Interface mutations in a minibinder against very short patch repair endonuclease

The target is bacterial very short patch repair endonuclease, which nicks DNA at T:G mismatches. The binding site is a stretch of loops and adjoining helices where aromatic side chains lie among arginines and lysines.

Target sequence: MDIISPERRSALMSRVRGKDTKIELEVRHGLHALGFRYRLGGAGLPGRPDIVLPKFRTVVFVHGCFWHGHSCYLYRLPKTRTEFWEAKIDANRQRDARQIAQLRQAGWKVETVWECELRNRSTEERAEVIMALGARIRARETDDHPAEPGP

Starting binder, 74 residues: MKTFREKVRELAESAEDLEDLFDRGLAVVIQRLGEVRAENPGMSDEEFRRKAAEIFDESYEVQDEVFEEKERSR

Here is the predicted structure of the unmutated complex.
Amino acid sequence: MDIISPERRSALMSRVRGKDTKIELEVRHGLHALGFRYRLGGAGLPGRPDIVLPKFRTVVFVHGCFWHGHSCYLYRLPKTRTEFWEAKIDANRQRDARQIAQLRQAGWKVETVWECELRNRSTEERAEVIMALGARIRARETDDHPAEPGP
Amino acid sequence: MKTFREKVRELAESAEDLEDLFDRGLAVVIQRLGEVRAENPGMSDEEFRRKAAEIFDESYEVQDEVFEEKERSR
């Protein structure tokens, strides 16, 4: 049993607080309840995915809709200094796209859970999102590697 | 119970910099959007998107008011 979790140490070093913590925890708890084993923080992986499931060659990003420029009702820029904010968010979008492409090119399945899918949703709606995520993680494309010999 | 504008104002007054101000205001907006959805289950997606835009714009208006007041008092 670890006395101090790596997540707590990493958060202190990152100086990022609470932005997506609640929805990230909900995703992690939901996957755990579905029986998944995963690793936190994708050290050495493009974009440092929030959740890594090596058994399924899958990474999961839990994204805040505004800061990642998600095309939904949770994304709206101020009318003042709009070009400044557009550039900032667009840079984030471009970085996200590049990192996702790098992960896929390295053979990772990339899943994203957006804030708008979970925040202020009913317990049933949130459970459906988590169950659907779990199904996508398990449903690997050629994930059994038909040509690969087992152990 | 504080109004939406009062909540935004309080956070904006305590913000350390522009990014912190923006992030804190975002949290209040998201909470308000959840309340609106819960209070109006029959609202169409189109109506909700319009309401969301109004709530965002109101938050930005309050943030701008606070920022301008701080600049004048310096």

All structures, and every gain, loss or lack of change described here, are computed estimates rather than measurements. The binder's second helix lays L18, F22 and L26 against a target patch that includes F66, W67 and W85, while its third helix follows the target loop from Y73 to K79. Each design is made from the reference, the best design so far, and compared with it. The starting binder is the first reference.

L33→V, in the second helix, is predicted to be neutral. The binder shifts, but valine rests against target Y73 as leucine does, suggesting that a smaller hydrophobic side chain suffices. The mutation is not kept.

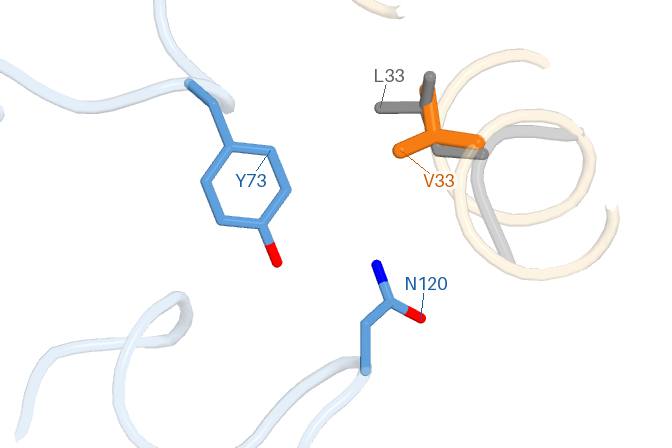
L33→V near target Y73 and N120, with the old binder overlaid on the new pose, the old side chain gray, the new one orange and target residues blue. These views use one predicted model apiece and draw its polar contacts as dashes; the text counts only contacts that most of the models share.

L18→D with Y60→L is predicted to be strongly deleterious. In the reference, binder L18 contacts target W85, while binder Y60 hydrogen-bonds to the backbone of target R76 and lies against L77 and P78. The variant has no reliable bound structure, and either the charge beside an aromatic ring or the lost tyrosine could be responsible.

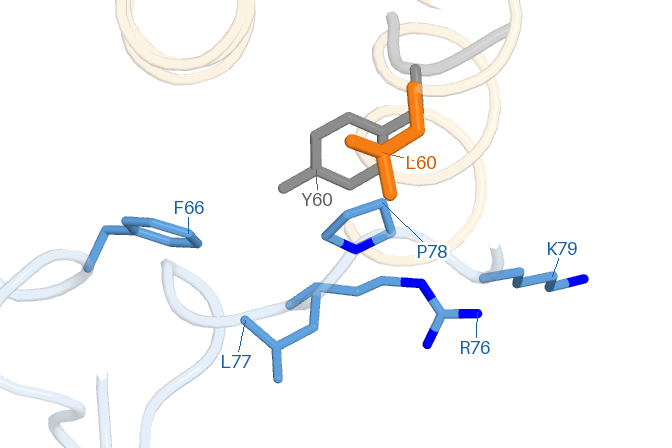
Y60→L, overlaid on the reference pose, near target R76, L77 and P78.

With L26→M, computed binding goes up. Both side chains reach from the second helix to target F66, but the binder moves, bringing its D64 and F67 against target T80 and R81. The more flexible methionine may permit this seating. This design becomes the reference.

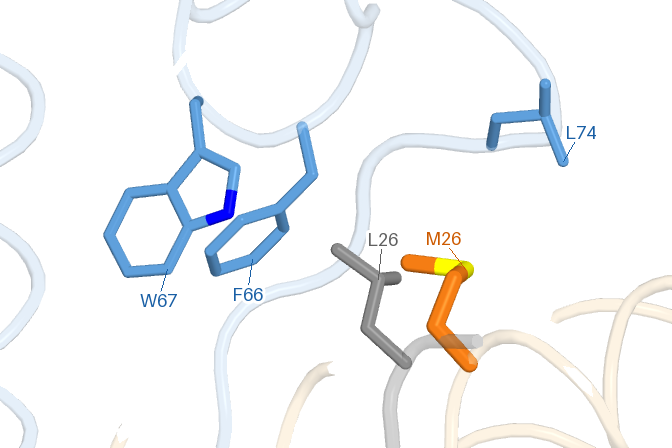
L26→M beside target F66, W67 and L74.

R37→E with F56→Y is predicted to weaken binding greatly. Binder R37 lies near the like charge of target R121, and binder F56 sits against target L74 and R76. Although reversing the charge looks favorable, no dependable complex emerges. The added hydroxyl may fit poorly against the loop, but the two effects cannot be separated.

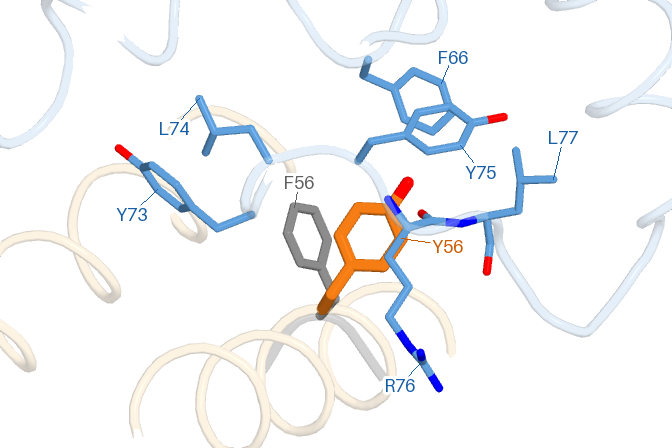
F56→Y, overlaid on the reference pose, near target Y73, L74 and R76.

I30→E with Y60→E makes the design much less likely to bind, by the model. Binder I30 normally contacts target R119 and shares a backbone hydrogen bond with N120, while binder Y60 covers the target's R76 to P78 segment. The variant cannot be placed with confidence, possibly because both positions need nonpolar surface despite the nearby arginines.

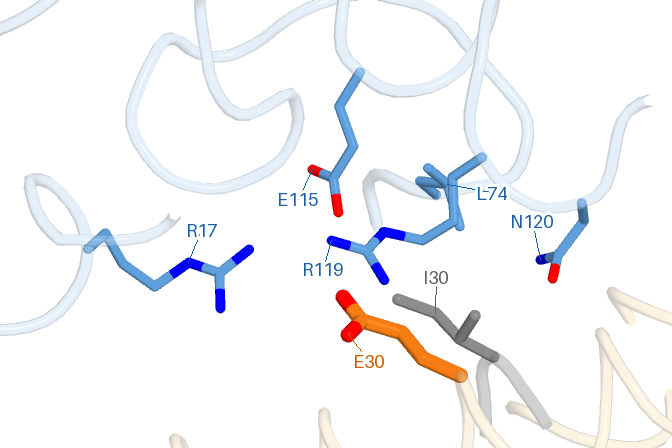
I30→E near target L74, E115, R119 and N120.

G34→D with R49→K is predicted to be beneficial. In the second helix, glycine only grazes target N120, whereas aspartate hydrogen-bonds to it. In the third, lysine trades arginine's contact with target C72 for a marginal one with Y73. The binder shifts, and its R37 and F48 also engage target N120. Those contacts plausibly explain the gain, though neither mutation is tested alone. Both enter the reference.

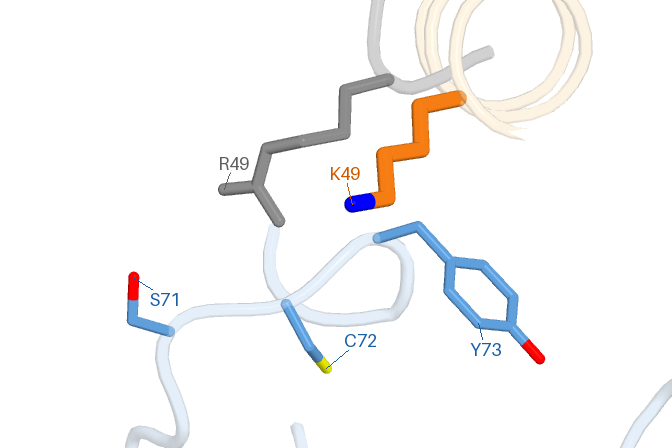
R49→K beside target S71, C72 and Y73.

With E19→F and F22→S, both in the second helix, computed binding goes down sharply. Binder F19 gives up salt bridges to target R15 and K88 for broad packing that includes W67, F84 and W85. Binder S22 still meets target W85 but loses F66 and W67, and binder D23 loses its hydrogen bond to W67. The new ring apparently cannot offset these losses.

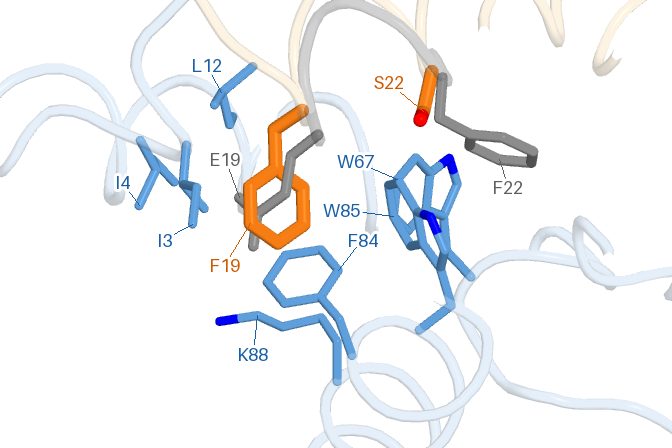
E19→F and F22→S near target W67, F84, W85 and K88, with the old binder overlaid on the new pose.

L18→E with D20→E is predicted to be highly deleterious. Binder residue 18 leaves target W85 for a salt bridge with R81, while binder residue 20 exchanges its salt bridge to target R15 for contact with L12. The binder shifts, and the new ion pair seems a poor substitute for what is lost.

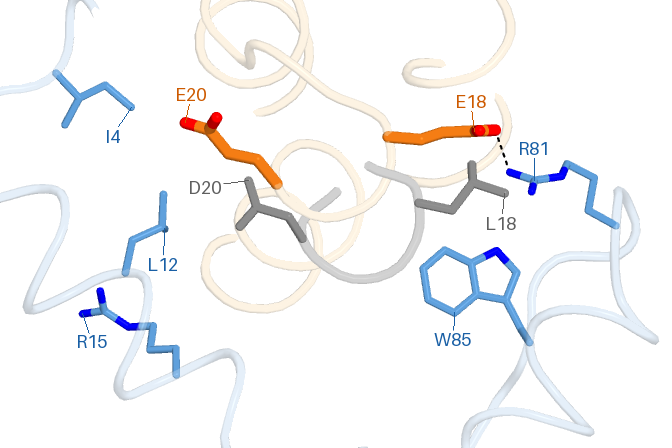
L18→E and D20→E near target L12, R15, R81 and W85.

L33→S is predicted to weaken binding substantially. Serine loses leucine's contact with target Y73 and only brushes N120, and the hydrogen bonds from binder I30 and R37 to that asparagine disappear. Since valine is tolerated in the starting binder, hydrophobic character appears to matter more here than exact size.

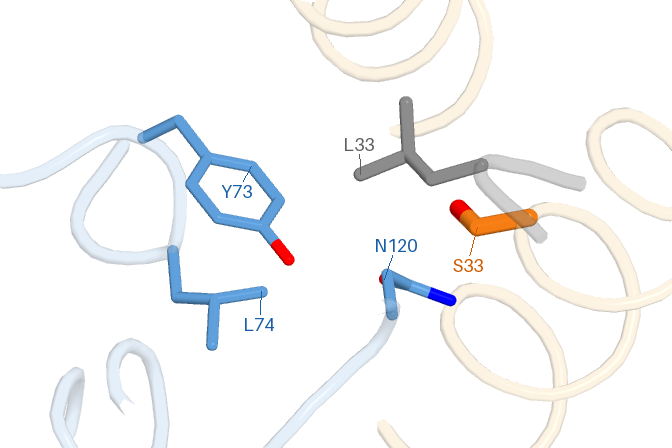
L33→S beside target Y73, L74 and N120.

Combining F48→V and F56→D in the third helix sends computed binding far down. In the reference, binder F48 meets target Y73 and N120, and binder F56 meets target L74 and R76. No credible bound arrangement remains, probably because the helix loses much of the nonpolar surface it presents to these loops.

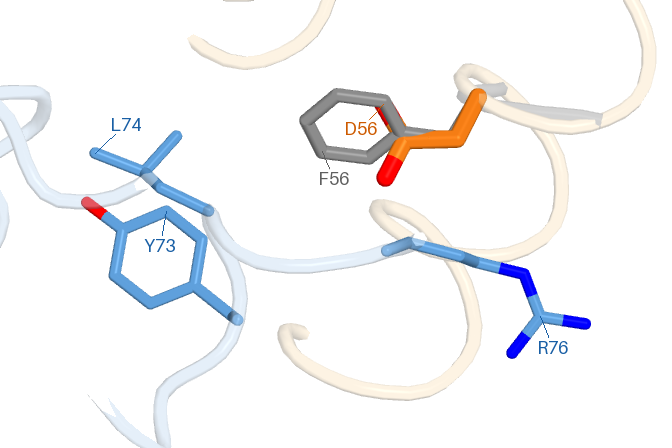
F56→D, overlaid on the reference pose, near target Y73, L74 and R76.

L18→Y with L33→I leaves computed binding about the same. Tyrosine replaces leucine's contact with target W85 by packing against R81 and hydrogen-bonding to it, while isoleucine only skims target Y73. Binder D34 gains a salt bridge to target R119 as hydrogen bonds elsewhere are lost, so the changes may balance. The reference is unchanged.

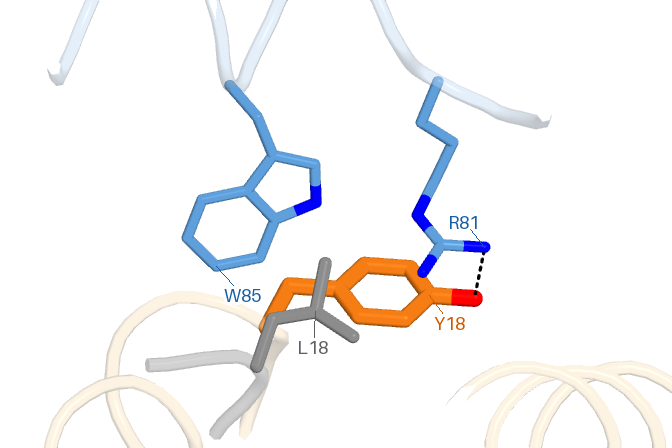
L18→Y beside target R81 and W85.

E19→Y with D64→H is predicted to be strongly deleterious. The pair removes the binder glutamate that pairs with target R15 and K88 and the aspartate that hydrogen-bonds to target T80. The variant's placement is uncertain, but the outcome is consistent with a basic surface that prefers acidic partners at these positions.

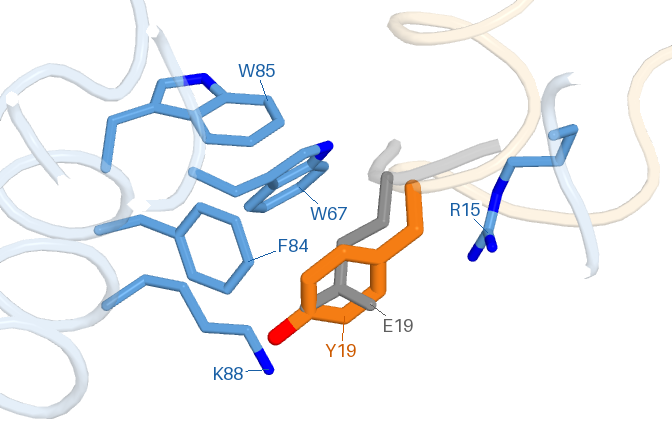
E19→Y, overlaid on the reference pose, near target R15, W67, W85 and K88.

D17→P, in the loop before the second helix, makes binding far less likely, by the model. Aspartate scarcely reaches target R15 and proline makes no consistent contact, so direct interactions do not explain the result. Proline may distort the entry to the helix, since binder F22 loses target W67 and binder L33 loses target Y73.

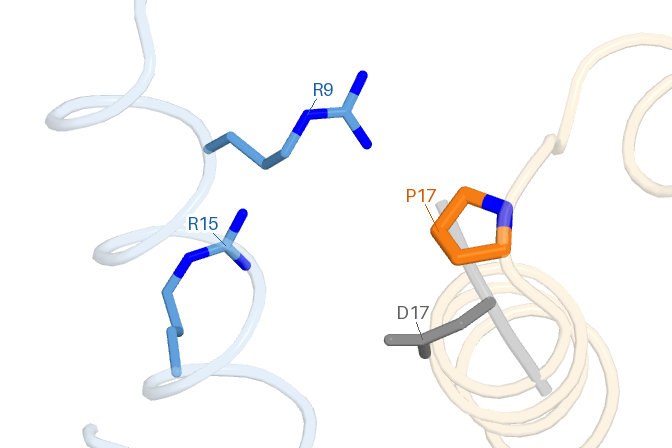
D17→P near target R9 and R15.

With D57→W, computed binding drops steeply. The third-helix aspartate forms a salt bridge with target R76, and the variant has no well-defined bound position. Loss of the charge, the bulk of tryptophan or both could account for this.

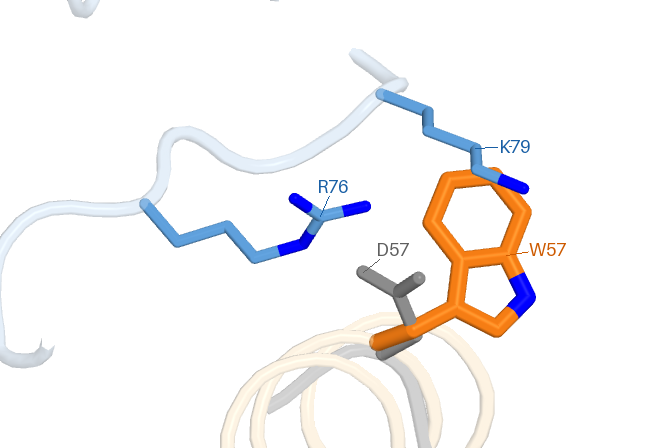
D57→W, overlaid on the reference pose, near target R76 and K79.

D20→E with A53→S is predicted to be neutral and is not carried forward. Glutamate gives up the salt bridge to target R15, while serine preserves alanine's contact with target R76. That bridge thus seems dispensable, which points to L18→E as the likelier cause of the earlier loss in combination with D20→E.

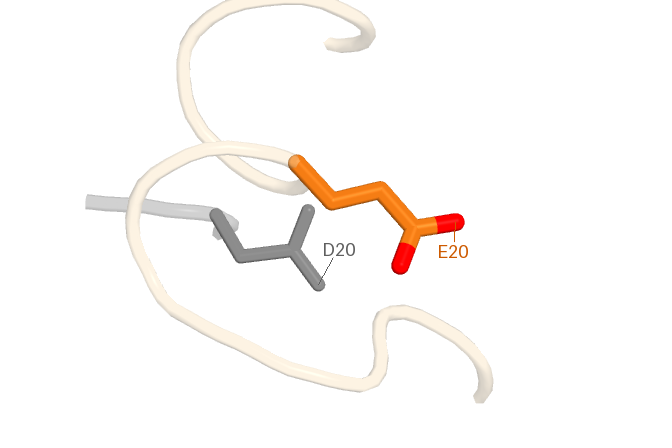
D20→E, with the old binder overlaid on the new pose and no target residue close enough to draw.

F22→S with R37→P is predicted to weaken binding severely. In the reference, binder F22 nestles among target F66, W67 and W85, and binder R37 hydrogen-bonds to the backbone of target N120. No trustworthy complex is obtained. Serine presumably cannot fill the aromatic patch, and proline may also disrupt the second helix.

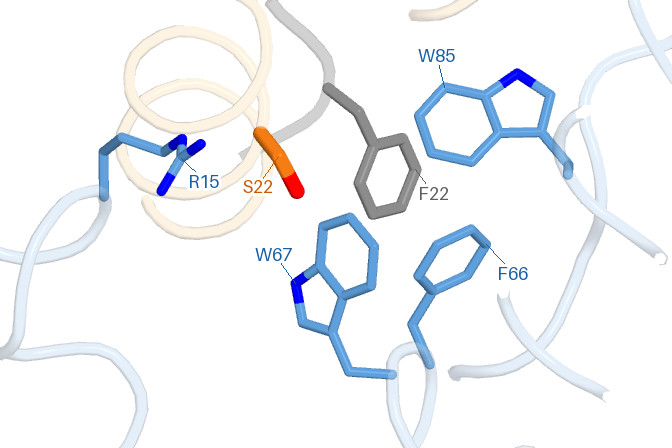
F22→S, overlaid on the reference pose, near target F66, W67 and W85.

D64→Y is predicted to be highly deleterious. It replaces the third-helix aspartate that hydrogen-bonds to target T80, leaving the binder without a convincing placement. Together with the design containing D64→H, this suggests a need for a small acidic side chain here.

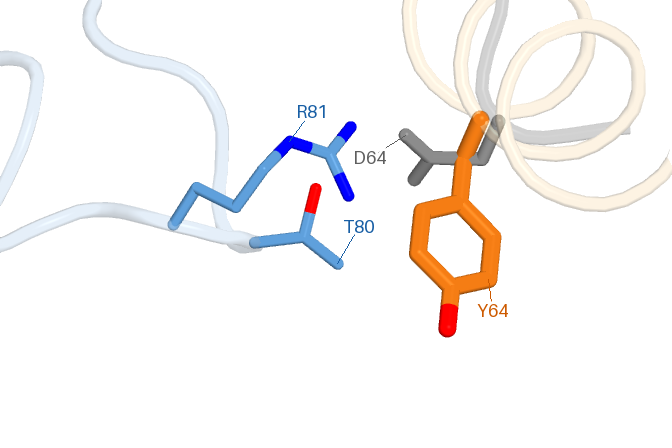
D64→Y, overlaid on the reference pose, near target T80 and R81.

D45→W with K49→R is predicted to strengthen binding. Binder D45, in the third helix, has no stable contact, whereas tryptophan reaches target R121 and P151. The restored arginine lies against target Y73, which lysine hardly reaches, and binder D23 gains a salt bridge to target K19. The larger side chains probably extend the interface, though their shares are unresolved. Both mutations are kept.

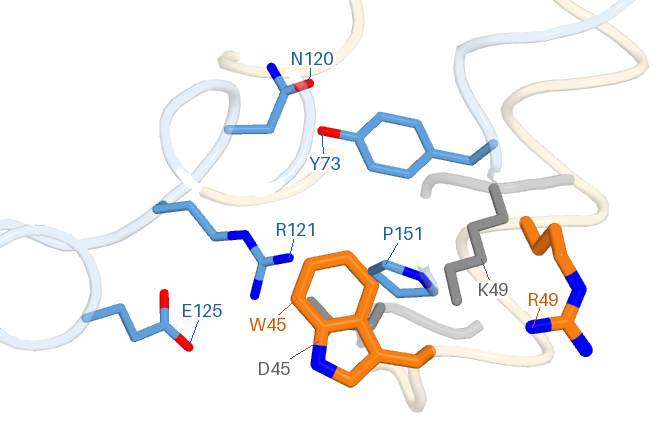
D45→W and K49→R near target Y73, R121 and P151.

This design is the best overall, with predicted binding far stronger than at the start and a confidently modelled interface. Its net mutations are L26→M, G34→D and D45→W.

Final binder: MKTFREKVRELAESAEDLEDLFDRGMAVVIQRLDEVRAENPGMSWEEFRRKAAEIFDESYEVQDEVFEEKERSR

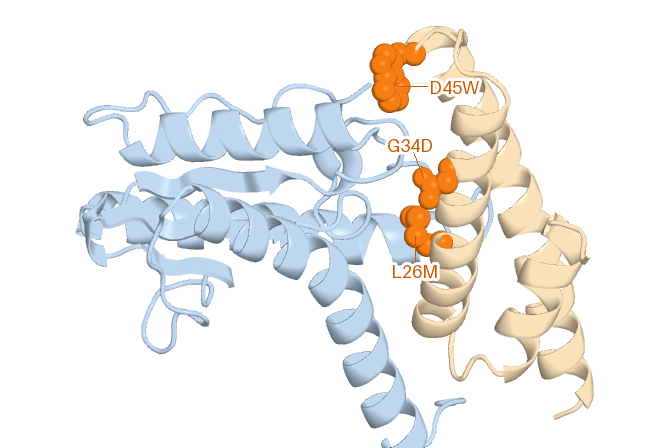
The final complex, with the target pale blue, the binder pale orange and side chains that differ from the start as orange spheres.

The predictions favor a binder with a hydrophobic center. Binder F22 and M26 cover the target's aromatic patch around F66, with leucine or tyrosine nearby at position 18. An aliphatic residue at binder position 33 and the rings of F48, F56 and Y60 line the target loop from Y73 to P78. Binder I30, D34 and W45 extend the interface over target R119 to R121, combining packing with hydrogen bonds to N120. Many of these preferences rest on paired mutations and are correspondingly tentative.

Around that center, the predictions favor acidic side chains at binder positions 19, 57 and 64, facing target K88, R76, and T80 with R81, respectively. They tolerate conservative changes at binder positions 20 and 53. They disfavor proline at 17, serine at 33 and bulky aromatics at 57 or 64, and, less directly, serine at 22 and acidic residues at 18, 30, 56 or 60.